Nanobody against a DUF2325 domain: interface chemistry in questions and answers

The target is a DUF2325 domain-containing protein, and the binder is a 113-residue nanobody. Both chains are numbered sequentially from their first residue. Structures and outcomes alike are computed, not measured: a model's score of each interface stands in for binding.

Target sequence: MSVVIIGGNDRMISEYKQICKEYQCKAKVFTQMPGNLKGQIGNPDLLVLFTSTVSHKMINSALKEASKKNLSIARCHSASSTALKSILSDHFIVS
Starting design: DVQLQASGGGSVQAGGSLRLSCVASQNIDRFRNMGWYRQVPGSQRERVALISPDSYLLAGSVEGRFTISRDNAKNSIYLQMNNLKPEDSAVYYCRARASGSYWGQGTQVTVSS

Folding the sequences together gives this model.
Amino acid sequence: MSVVIIGGNDRMISEYKQICKEYQCKAKVFTQMPGNLKGQIGNPDLLVLFTSTVSHKMINSALKEASKKNLSIARCHSASSTALKSILSDHFIVS
Amino acid sequence: DVQLQASGGGSVQAGGSLRLSCVASQNIDRFRNMGWYRQVPGSQRERVALISPDSYLLAGSVEGRFTISRDNAKNSIYLQMNNLKPEDSAVYYCRARASGSYWGQGTQVTVSS
Repeated sequence: MSVVIIGGNDRMISEYKQICKEYQCKAKVFTQMPGNLKGQIGNPDLLVLFTSTVSHKMINSALKEASKKNLSIARCHSASSTALKSILSDHFIVS
Repeated sequence: DVQLQASGGGSVQAGGSLRLSCVASQNIDRFRNMGWYRQVPGSQRERVALISPDSYLLAGSVEGRFTISRDNAKNSIYLQMNNLKPEDSAVYYCRARASGSYWGQGTQVTVSS
């Protein structure tokens, strides 16, 4: 399973990837606007937007690509490890 | 125990709107999240939307058309469904999650072309 994370803290990129690995997910993390978002976003199972840490331009670009690909989108104000774990648990663990 | 009462379903023509409500018998702050799932006969329930105090999720198929919201004072969540399509026809279930899950009885949404 795969996740794309947009936003968050630069210092937490490795921790975000480790948390996703614990949920058996491959992660791509973009804390800043990449030059080729369309090509790099791919077709993940979930798009996570950490809204407190991203520009409106970055959010709008991500939403545009997600809409074209019908991606599920989680929007979260907090960019903490706890917030990411909650999102992954809620999305990938159903019981 | 927790009881969830879902309401607001009905029949509408394509392009129409409906607003679903789910009222919990307890303070909704106790739950990790609440949300809406839908099921067409013969298929698995699919997640439509989730909401917590700090975040929300919308399924790709409803992004831009549906909005989920939360009202703590009324122990309720809502699903505003705009620009409805025949593909949105299903039984919609409210769910609240803590250590396990609590489910409402469901409310039917029927969208005719």

In the modelled starting pose, CDR2 runs along the target strand I73 to C76. Y56 and L58 pair backbone to backbone with target R75 and I73, and D54 does the same with H77. The Y56 side chain also hydrogen-bonds to R75 and packs against it, S55 rests on C76, and L57 covers A74 and H91. In CDR1, R32 forms a salt bridge with D90 and a hydrogen bond to S89, while N33 hydrogen-bonds to D90. Framework R47 holds D90 and H91, L50 leans on D90, and E63 pairs its charge with R75. In CDR3, R95 and S101 bond to the backbone of target S95, and R97 to that of I93. This design is the first incumbent, and a mutant replaces it only by scoring above it.

1. Q: How does the mutant R32E/L57Q/L58M/S101L, spread over all three CDRs, compare with the start? A: It scores below the incumbent, which stays. E32 has no lasting contact, so the salt bridge to D90 and the bond to S89 are gone. Q57 keeps A74 but swaps H91 for the backbone of I87, M58 keeps its pairing with I73, and L101 packs on S95 instead of bonding to it. A negative E32 near negative D90 is a likely problem, though four changes share the result.

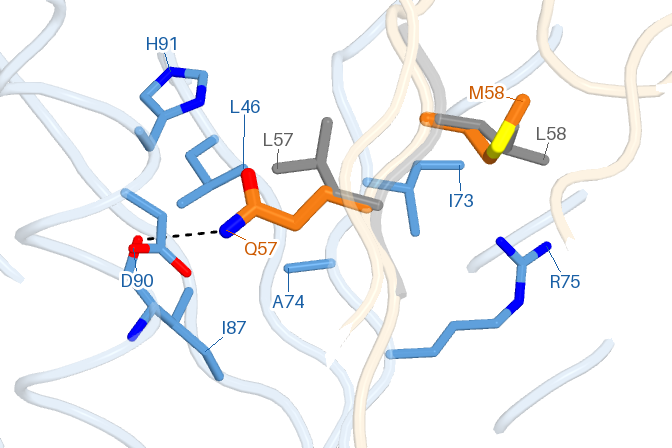
L57Q and L58M near target I73, A74 and H91, with the old side chains gray, the new ones orange and the target's residues blue. Throughout, dashed lines are the polar contacts of just the one model drawn; a bond that most other predictions lack is treated as absent in the text.

2. Q: What follows from Y56K/A59K, two lysines in CDR2? A: The mutant underperforms in silico, and the start remains the incumbent. K56 keeps the backbone pairing with R75 but loses the tyrosine's side-chain bond and packing there. K59 only grazes S72, as A59 does. Placing K56 beside R75 probably sets two positive charges against each other.

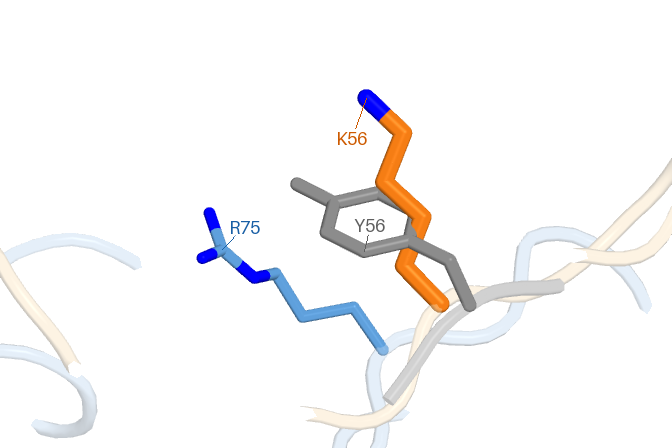
Y56K beside target R75.

3. Q: Does Y56L/L58Y, which moves the tyrosine two places along CDR2, change the prediction? A: It does, for the worse: the mutant comes out behind and the incumbent is kept. Both backbone pairings survive, with R75 and I73, and R97 gains a bond to S95. L56, however, has no side-chain contact with R75. Leucine cannot form the hydrogen bond that Y56 offers, which may account for the loss.

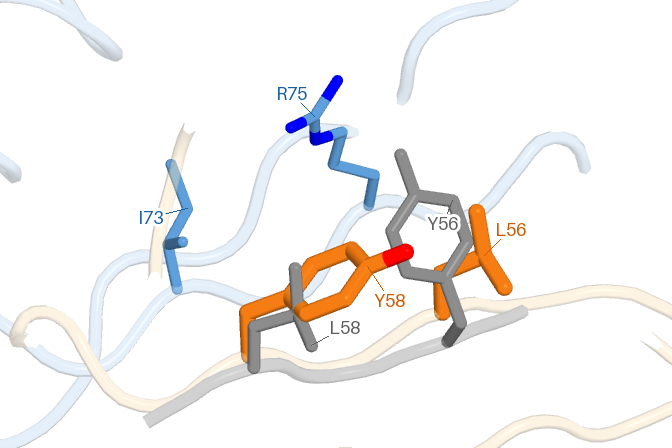
Y56L and L58Y beside target I73 and R75.

4. Q: How does D54I/S55I/R95S/S101N, two changes in CDR2 and two in CDR3, fare? A: The modelled interface deteriorates, so the start stays. I54 gives up its pairing with H77 and packs on C76 and A83, while I55 leaves C76 for S86 and I87. The binder's new S95 touches nothing steadily, N101 adds a second bond to target S95, and Y56 loses its side-chain bond to R75. The new greasy contacts perhaps fail to repay the lost hydrogen bonds, but no single change can be blamed.

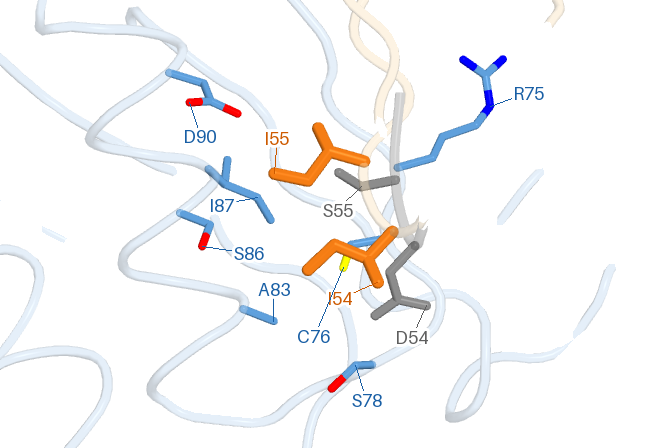
D54I and S55I near target C76, A83, S86 and I87.

5. Q: What does D54H/Y56W do in CDR2? A: It scores below the incumbent, which is retained. H54 merely grazes R75, C76 and H77, without the backbone pairing D54 has. W56 keeps its own pairing and its packing on R75 but not the side-chain bond. Those missing hydrogen bonds may outweigh the aromatic surface that tryptophan preserves.

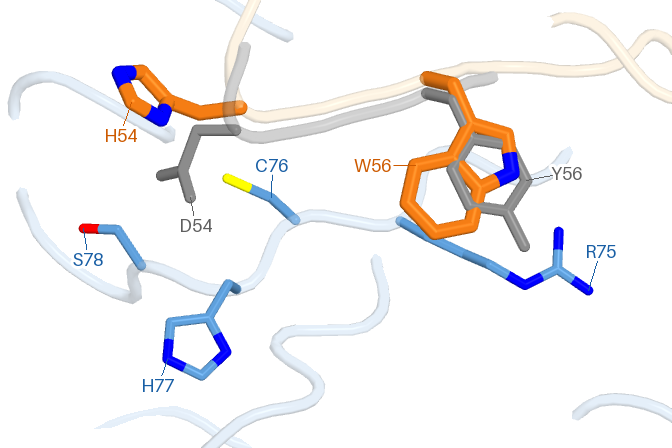
D54H and Y56W near target R75, C76 and H77.

6. Q: Where does R95S, a single change in CDR3, land? A: Level with the incumbent in the prediction, so the start is kept. R95 reaches the backbone of target S95, whereas the serine that replaces it has no lasting contact. Since nothing else changes, that hydrogen bond seems to add little to the modelled binding.

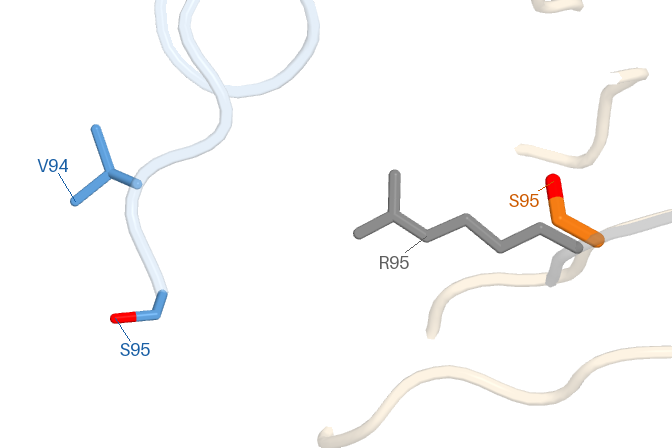
R95S near target V94 and S95.

7. Q: And R32P/R95Q, one change in CDR1 and one in CDR3? A: This mutant underperforms in silico, leaving the incumbent in place. P32 loses both the D90 salt bridge and the S89 bond, and Q95 loses the bond to target S95. N33 gains some packing on D90. Uncharged proline cannot replace the salt bridge, and with R95S neutral, position 32 is the likelier source of the loss, though not a proven one.

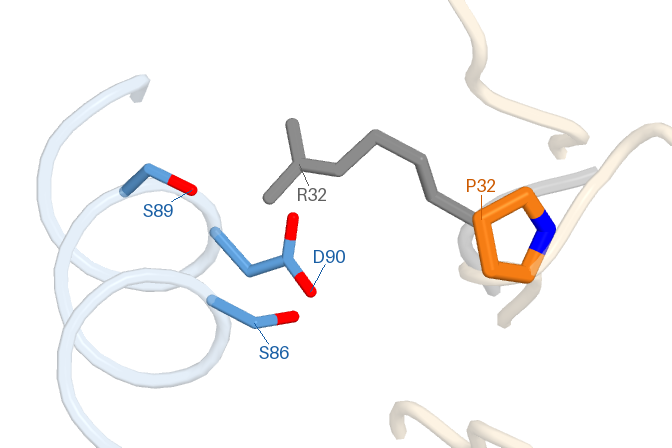
R32P near target S86, S89 and D90.

8. Q: What happens with S55Q alone, in CDR2? A: The mutant comes out behind, and the loss belongs to this one change; the start stays. Q55 still packs on C76 and adds I87, so the contacts themselves do not explain the result. Pressing a larger, polar side chain against greasy I87 may carry a cost.

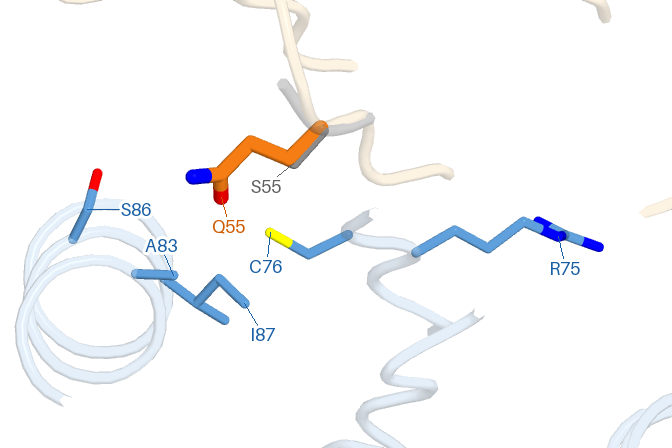
S55Q near target C76, S86 and I87.

9. Q: How does D54Q/Y56E/L57D/R97I, three changes in CDR2 and one in CDR3, compare? A: It scores far below the incumbent, which is unchanged. The model no longer settles on a dependable pose, so no new contacts can be read. Putting charged D57 where L57 packs on A74 is a plausible contributor, but the four changes cannot be separated.

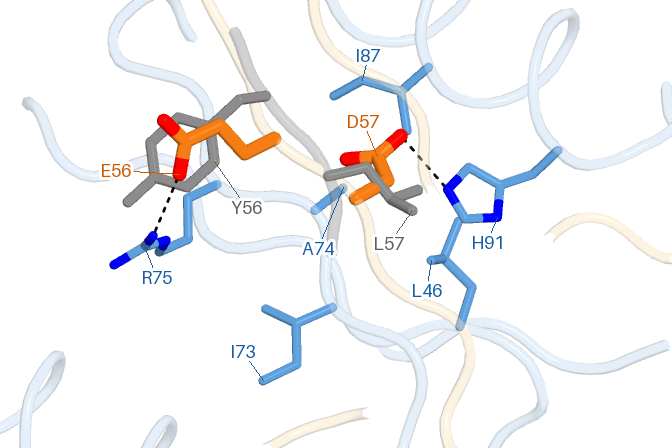
Y56E and L57D near target A74, R75 and H91.

10. Q: What does N33K/L57Y/L58M/R97K, across all three CDRs, bring? A: It underperforms in silico, and the start holds its place. Yet contacts multiply: K33 and K97 both form salt bridges with D90, and Y57 spreads over L46, S72, I73, A74 and H91, bonding to S72 and H91. M58 keeps its pairing. Meanwhile R47 loses its side-chain bond to H91, and E63 its salt bridge with R75. Bulky Y57 may disturb its neighbors, but the contacts do not settle it.

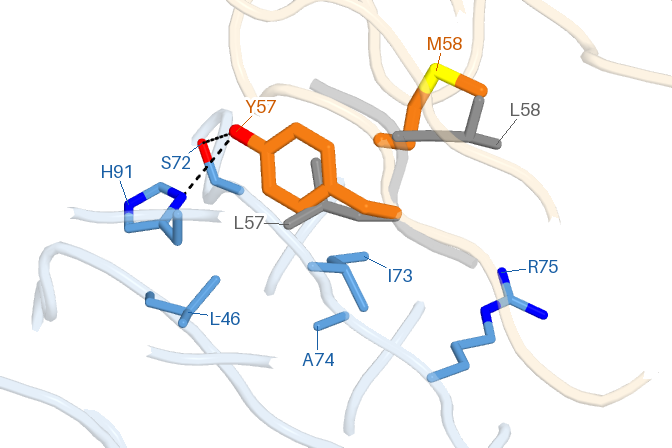
L57Y and L58M near target S72, I73, A74 and H91.

11. Q: Does R97F, alone in CDR3, shift the prediction? A: Hardly: it is on a par with the incumbent, which stays. F97 drops the bond to the backbone of I93 and just grazes S95. As with R95S, one arginine bond at this edge appears to count for little.

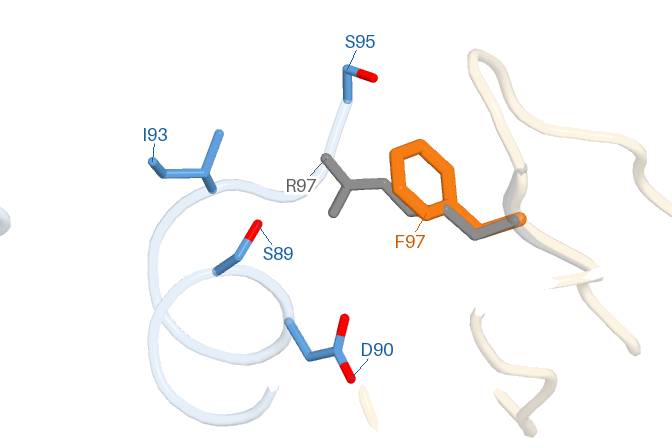
R97F near target D90, I93 and S95.

12. Q: How does Y56T/L58E, a pair in CDR2, score? A: Above the start, so it becomes the new incumbent and T56 and E58 carry forward. Both keep their backbone pairings, while the tyrosine's side-chain contacts with R75 disappear. E63 leaves I73 and R75, bonding through its backbone to S67 and packing on N70. These contacts do not explain the gain; a negative E58 in the neighborhood of positive R75 may help. Neither change is isolated.

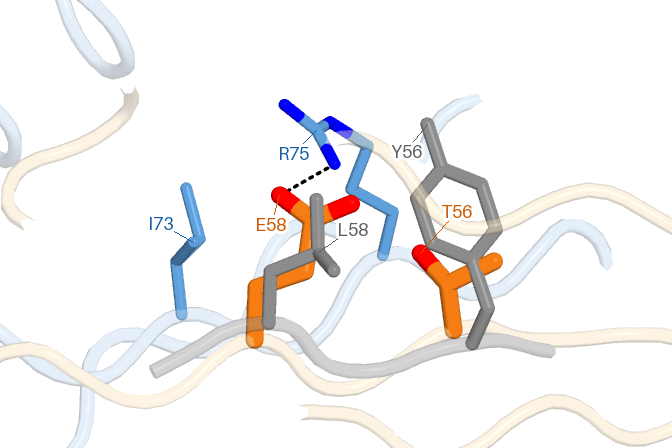
Y56T and L58E beside target I73 and R75.

13. Q: Against this incumbent, what does R32H/D54R/E58S/R97W do? A: It falls far behind in the prediction, and T56/E58 stays. H32 loses D90 and S89, and R54 grazes R75, C76 and H77 without pairing. S58 keeps its pairing, and W97 grazes S95 just as R97 does here. E63 regains R75, and G60 shifts its backbone bond from S72 to L71. R54 near R75 adds a like charge, one possible fault among four changes.

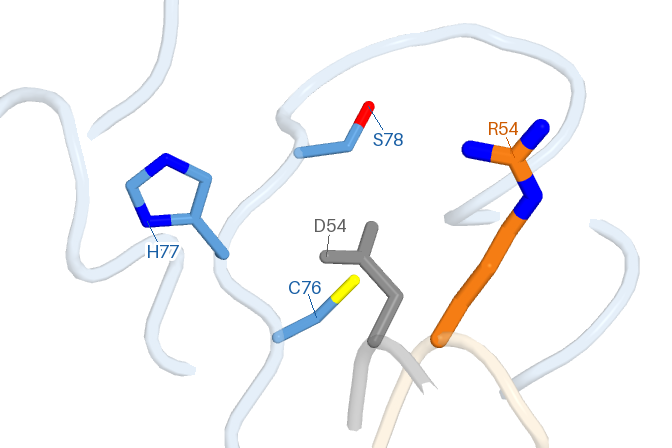
D54R near target C76, H77 and S78.

14. Q: What comes of L57I, a single change in CDR2? A: The modelled interface improves, and the mutant becomes the incumbent, now with I57. The isoleucine keeps A74 and H91 and adds D90, while E63 loses its packing on N70. Both side chains are greasy and equal in size, so the gain probably comes from isoleucine's different shape.

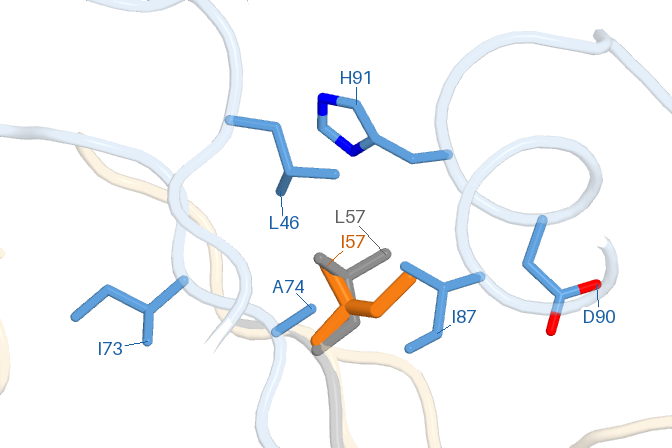
L57I near target A74, D90 and H91.

15. Q: How does D54M/R95T, in CDR2 and CDR3, measure up? A: It scores below the incumbent, which remains. There, D54 packs on C76, pairs with H77 and bonds through its side chain to the backbone of S78; M54 has only packing on A83. T95 touches nothing steadily, where R95 just grazes S95. E63 regains R75 and I73 but loses S67, and N33 packs on D90. Methionine's inability to replace the aspartate's hydrogen bond may matter most.

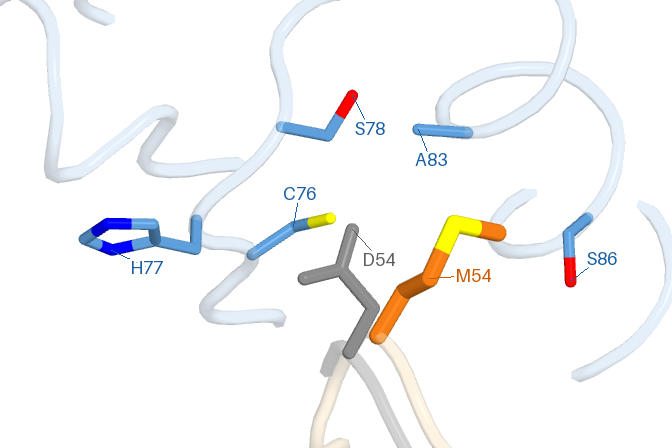
D54M near target C76, H77, S78 and A83.

16. Q: And R32D/D54N/I57L/A59P? A: This mutant lands far below the incumbent, so I57 is kept. D32 has no lasting contact. N54 still pairs with H77 but loses C76 and S78, L57 touches the same residues as I57, P59 grazes L71 and S72 as before, and E63 loses S67. Repulsion between D32 and D90 is a reasonable suspect, unproven among four changes.

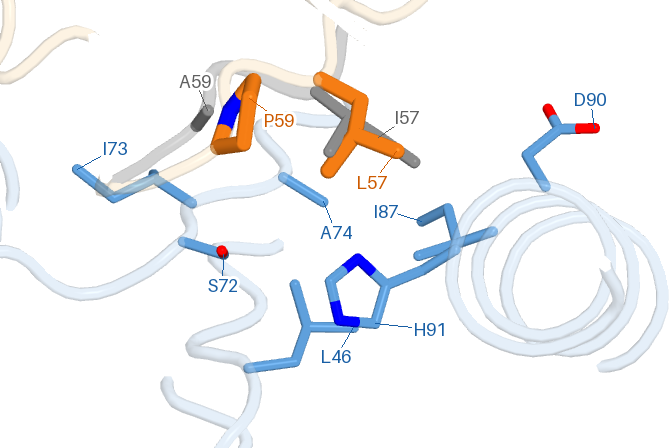
I57L and A59P near target S72, A74, D90 and H91.

17. Q: What if D54N/T56Y brings the tyrosine back to CDR2? A: The mutant underperforms by a wide margin in silico, and the incumbent stands. N54 only grazes R75, C76 and H77. Y56 packs on R75 again but without its former side-chain bond, and I57 loses D90. The regained aromatic packing probably cannot cover what D54 supplied.

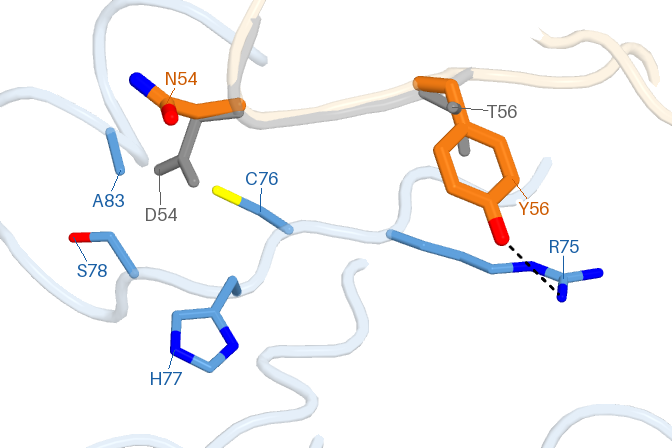
D54N and T56Y near target R75, C76, H77 and S78.

18. Q: How does R32F/N33F/L50S/T56P, in CDR1 and CDR2, do? A: Far worse than the incumbent in the prediction, so nothing is carried forward. The model finds no pose it can trust, and contacts cannot be compared. Losing the positive charge of R32 opposite D90 is one likely weakness.

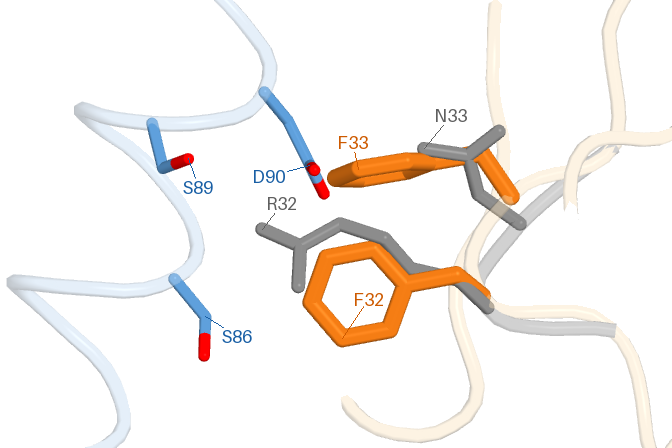
R32F and N33F, laid onto the earlier design's pose, near target S86, S89 and D90.

19. Q: What does P53K/D54I/S55A/A98G, three changes in CDR2 and one in CDR3, achieve? A: It outperforms the incumbent in silico and replaces it, with all four changes carried forward. I54 gives up its bonds to H77 and S78, keeps C76 and adds A83. A55 keeps C76 and adds I87. Neither K53 nor G98 has a steady contact, like the residues they replace. Small or greasy side chains probably suit this nonpolar patch, though the credit cannot be divided.

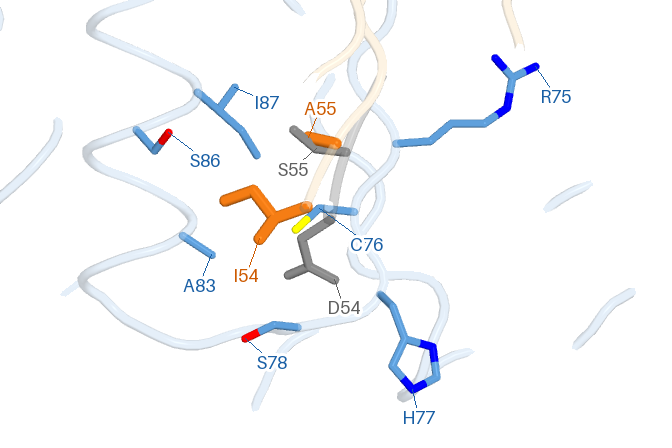
D54I and S55A near target C76, A83 and I87.

That last mutant is the overall best, and its predicted interface scores far above the start.

Final design: DVQLQASGGGSVQAGGSLRLSCVASQNIDRFRNMGWYRQVPGSQRERVALISKIATIEAGSVEGRFTISRDNAKNSIYLQMNNLKPEDSAVYYCRARGSGSYWGQGTQVTVSS

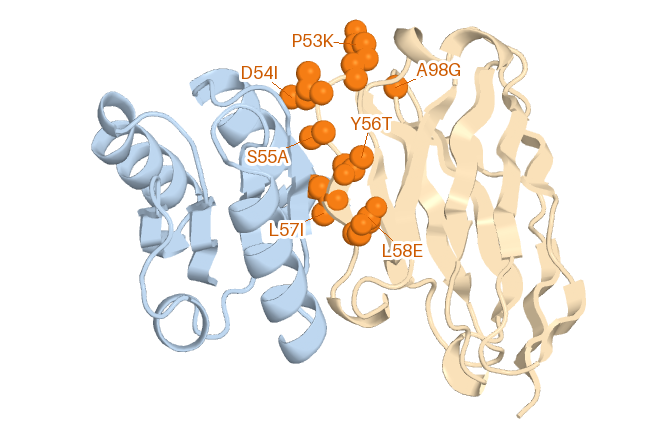
The whole final complex, with the target pale blue, the binder pale orange and the side chains that differ from the start shown as orange spheres.

What does this target want from a binder? The predictions favor a CDR2 that pairs with the strand from I73 to R75 through the backbones of positions 56 and 58. At 56, threonine does well beside E58, while lysine, leucine, tryptophan, glutamate and proline all sit in losing mutants. At 58, glutamate appears in every design from its arrival onward, and in the final model it forms a salt bridge with R75.

Position 57 faces A74, D90 and H91 and favors isoleucine, the clearest lesson because that change is tested alone. Next to it, 55 wants to stay small: glutamine loses by itself, and alanine is part of the final gain. Position 54 depends on its company. Isoleucine succeeds with A55 but fails in the mutant that also carries I55, and the polar or charged replacements for aspartate all fall in losing groups.

In CDR1, the predictions favor keeping R32 opposite D90 and S89, since every mutant that replaces it loses, though never on that change alone. N33, R47 and L50 support the same corner and are best left in place. At the CDR3 edge, R95 and R97 look more tolerant, as R95S and R97F are each neutral alone. The things to avoid are acids facing D90, extra positive charge beside R75, and bulk at 55. More contacts do not guarantee a better prediction.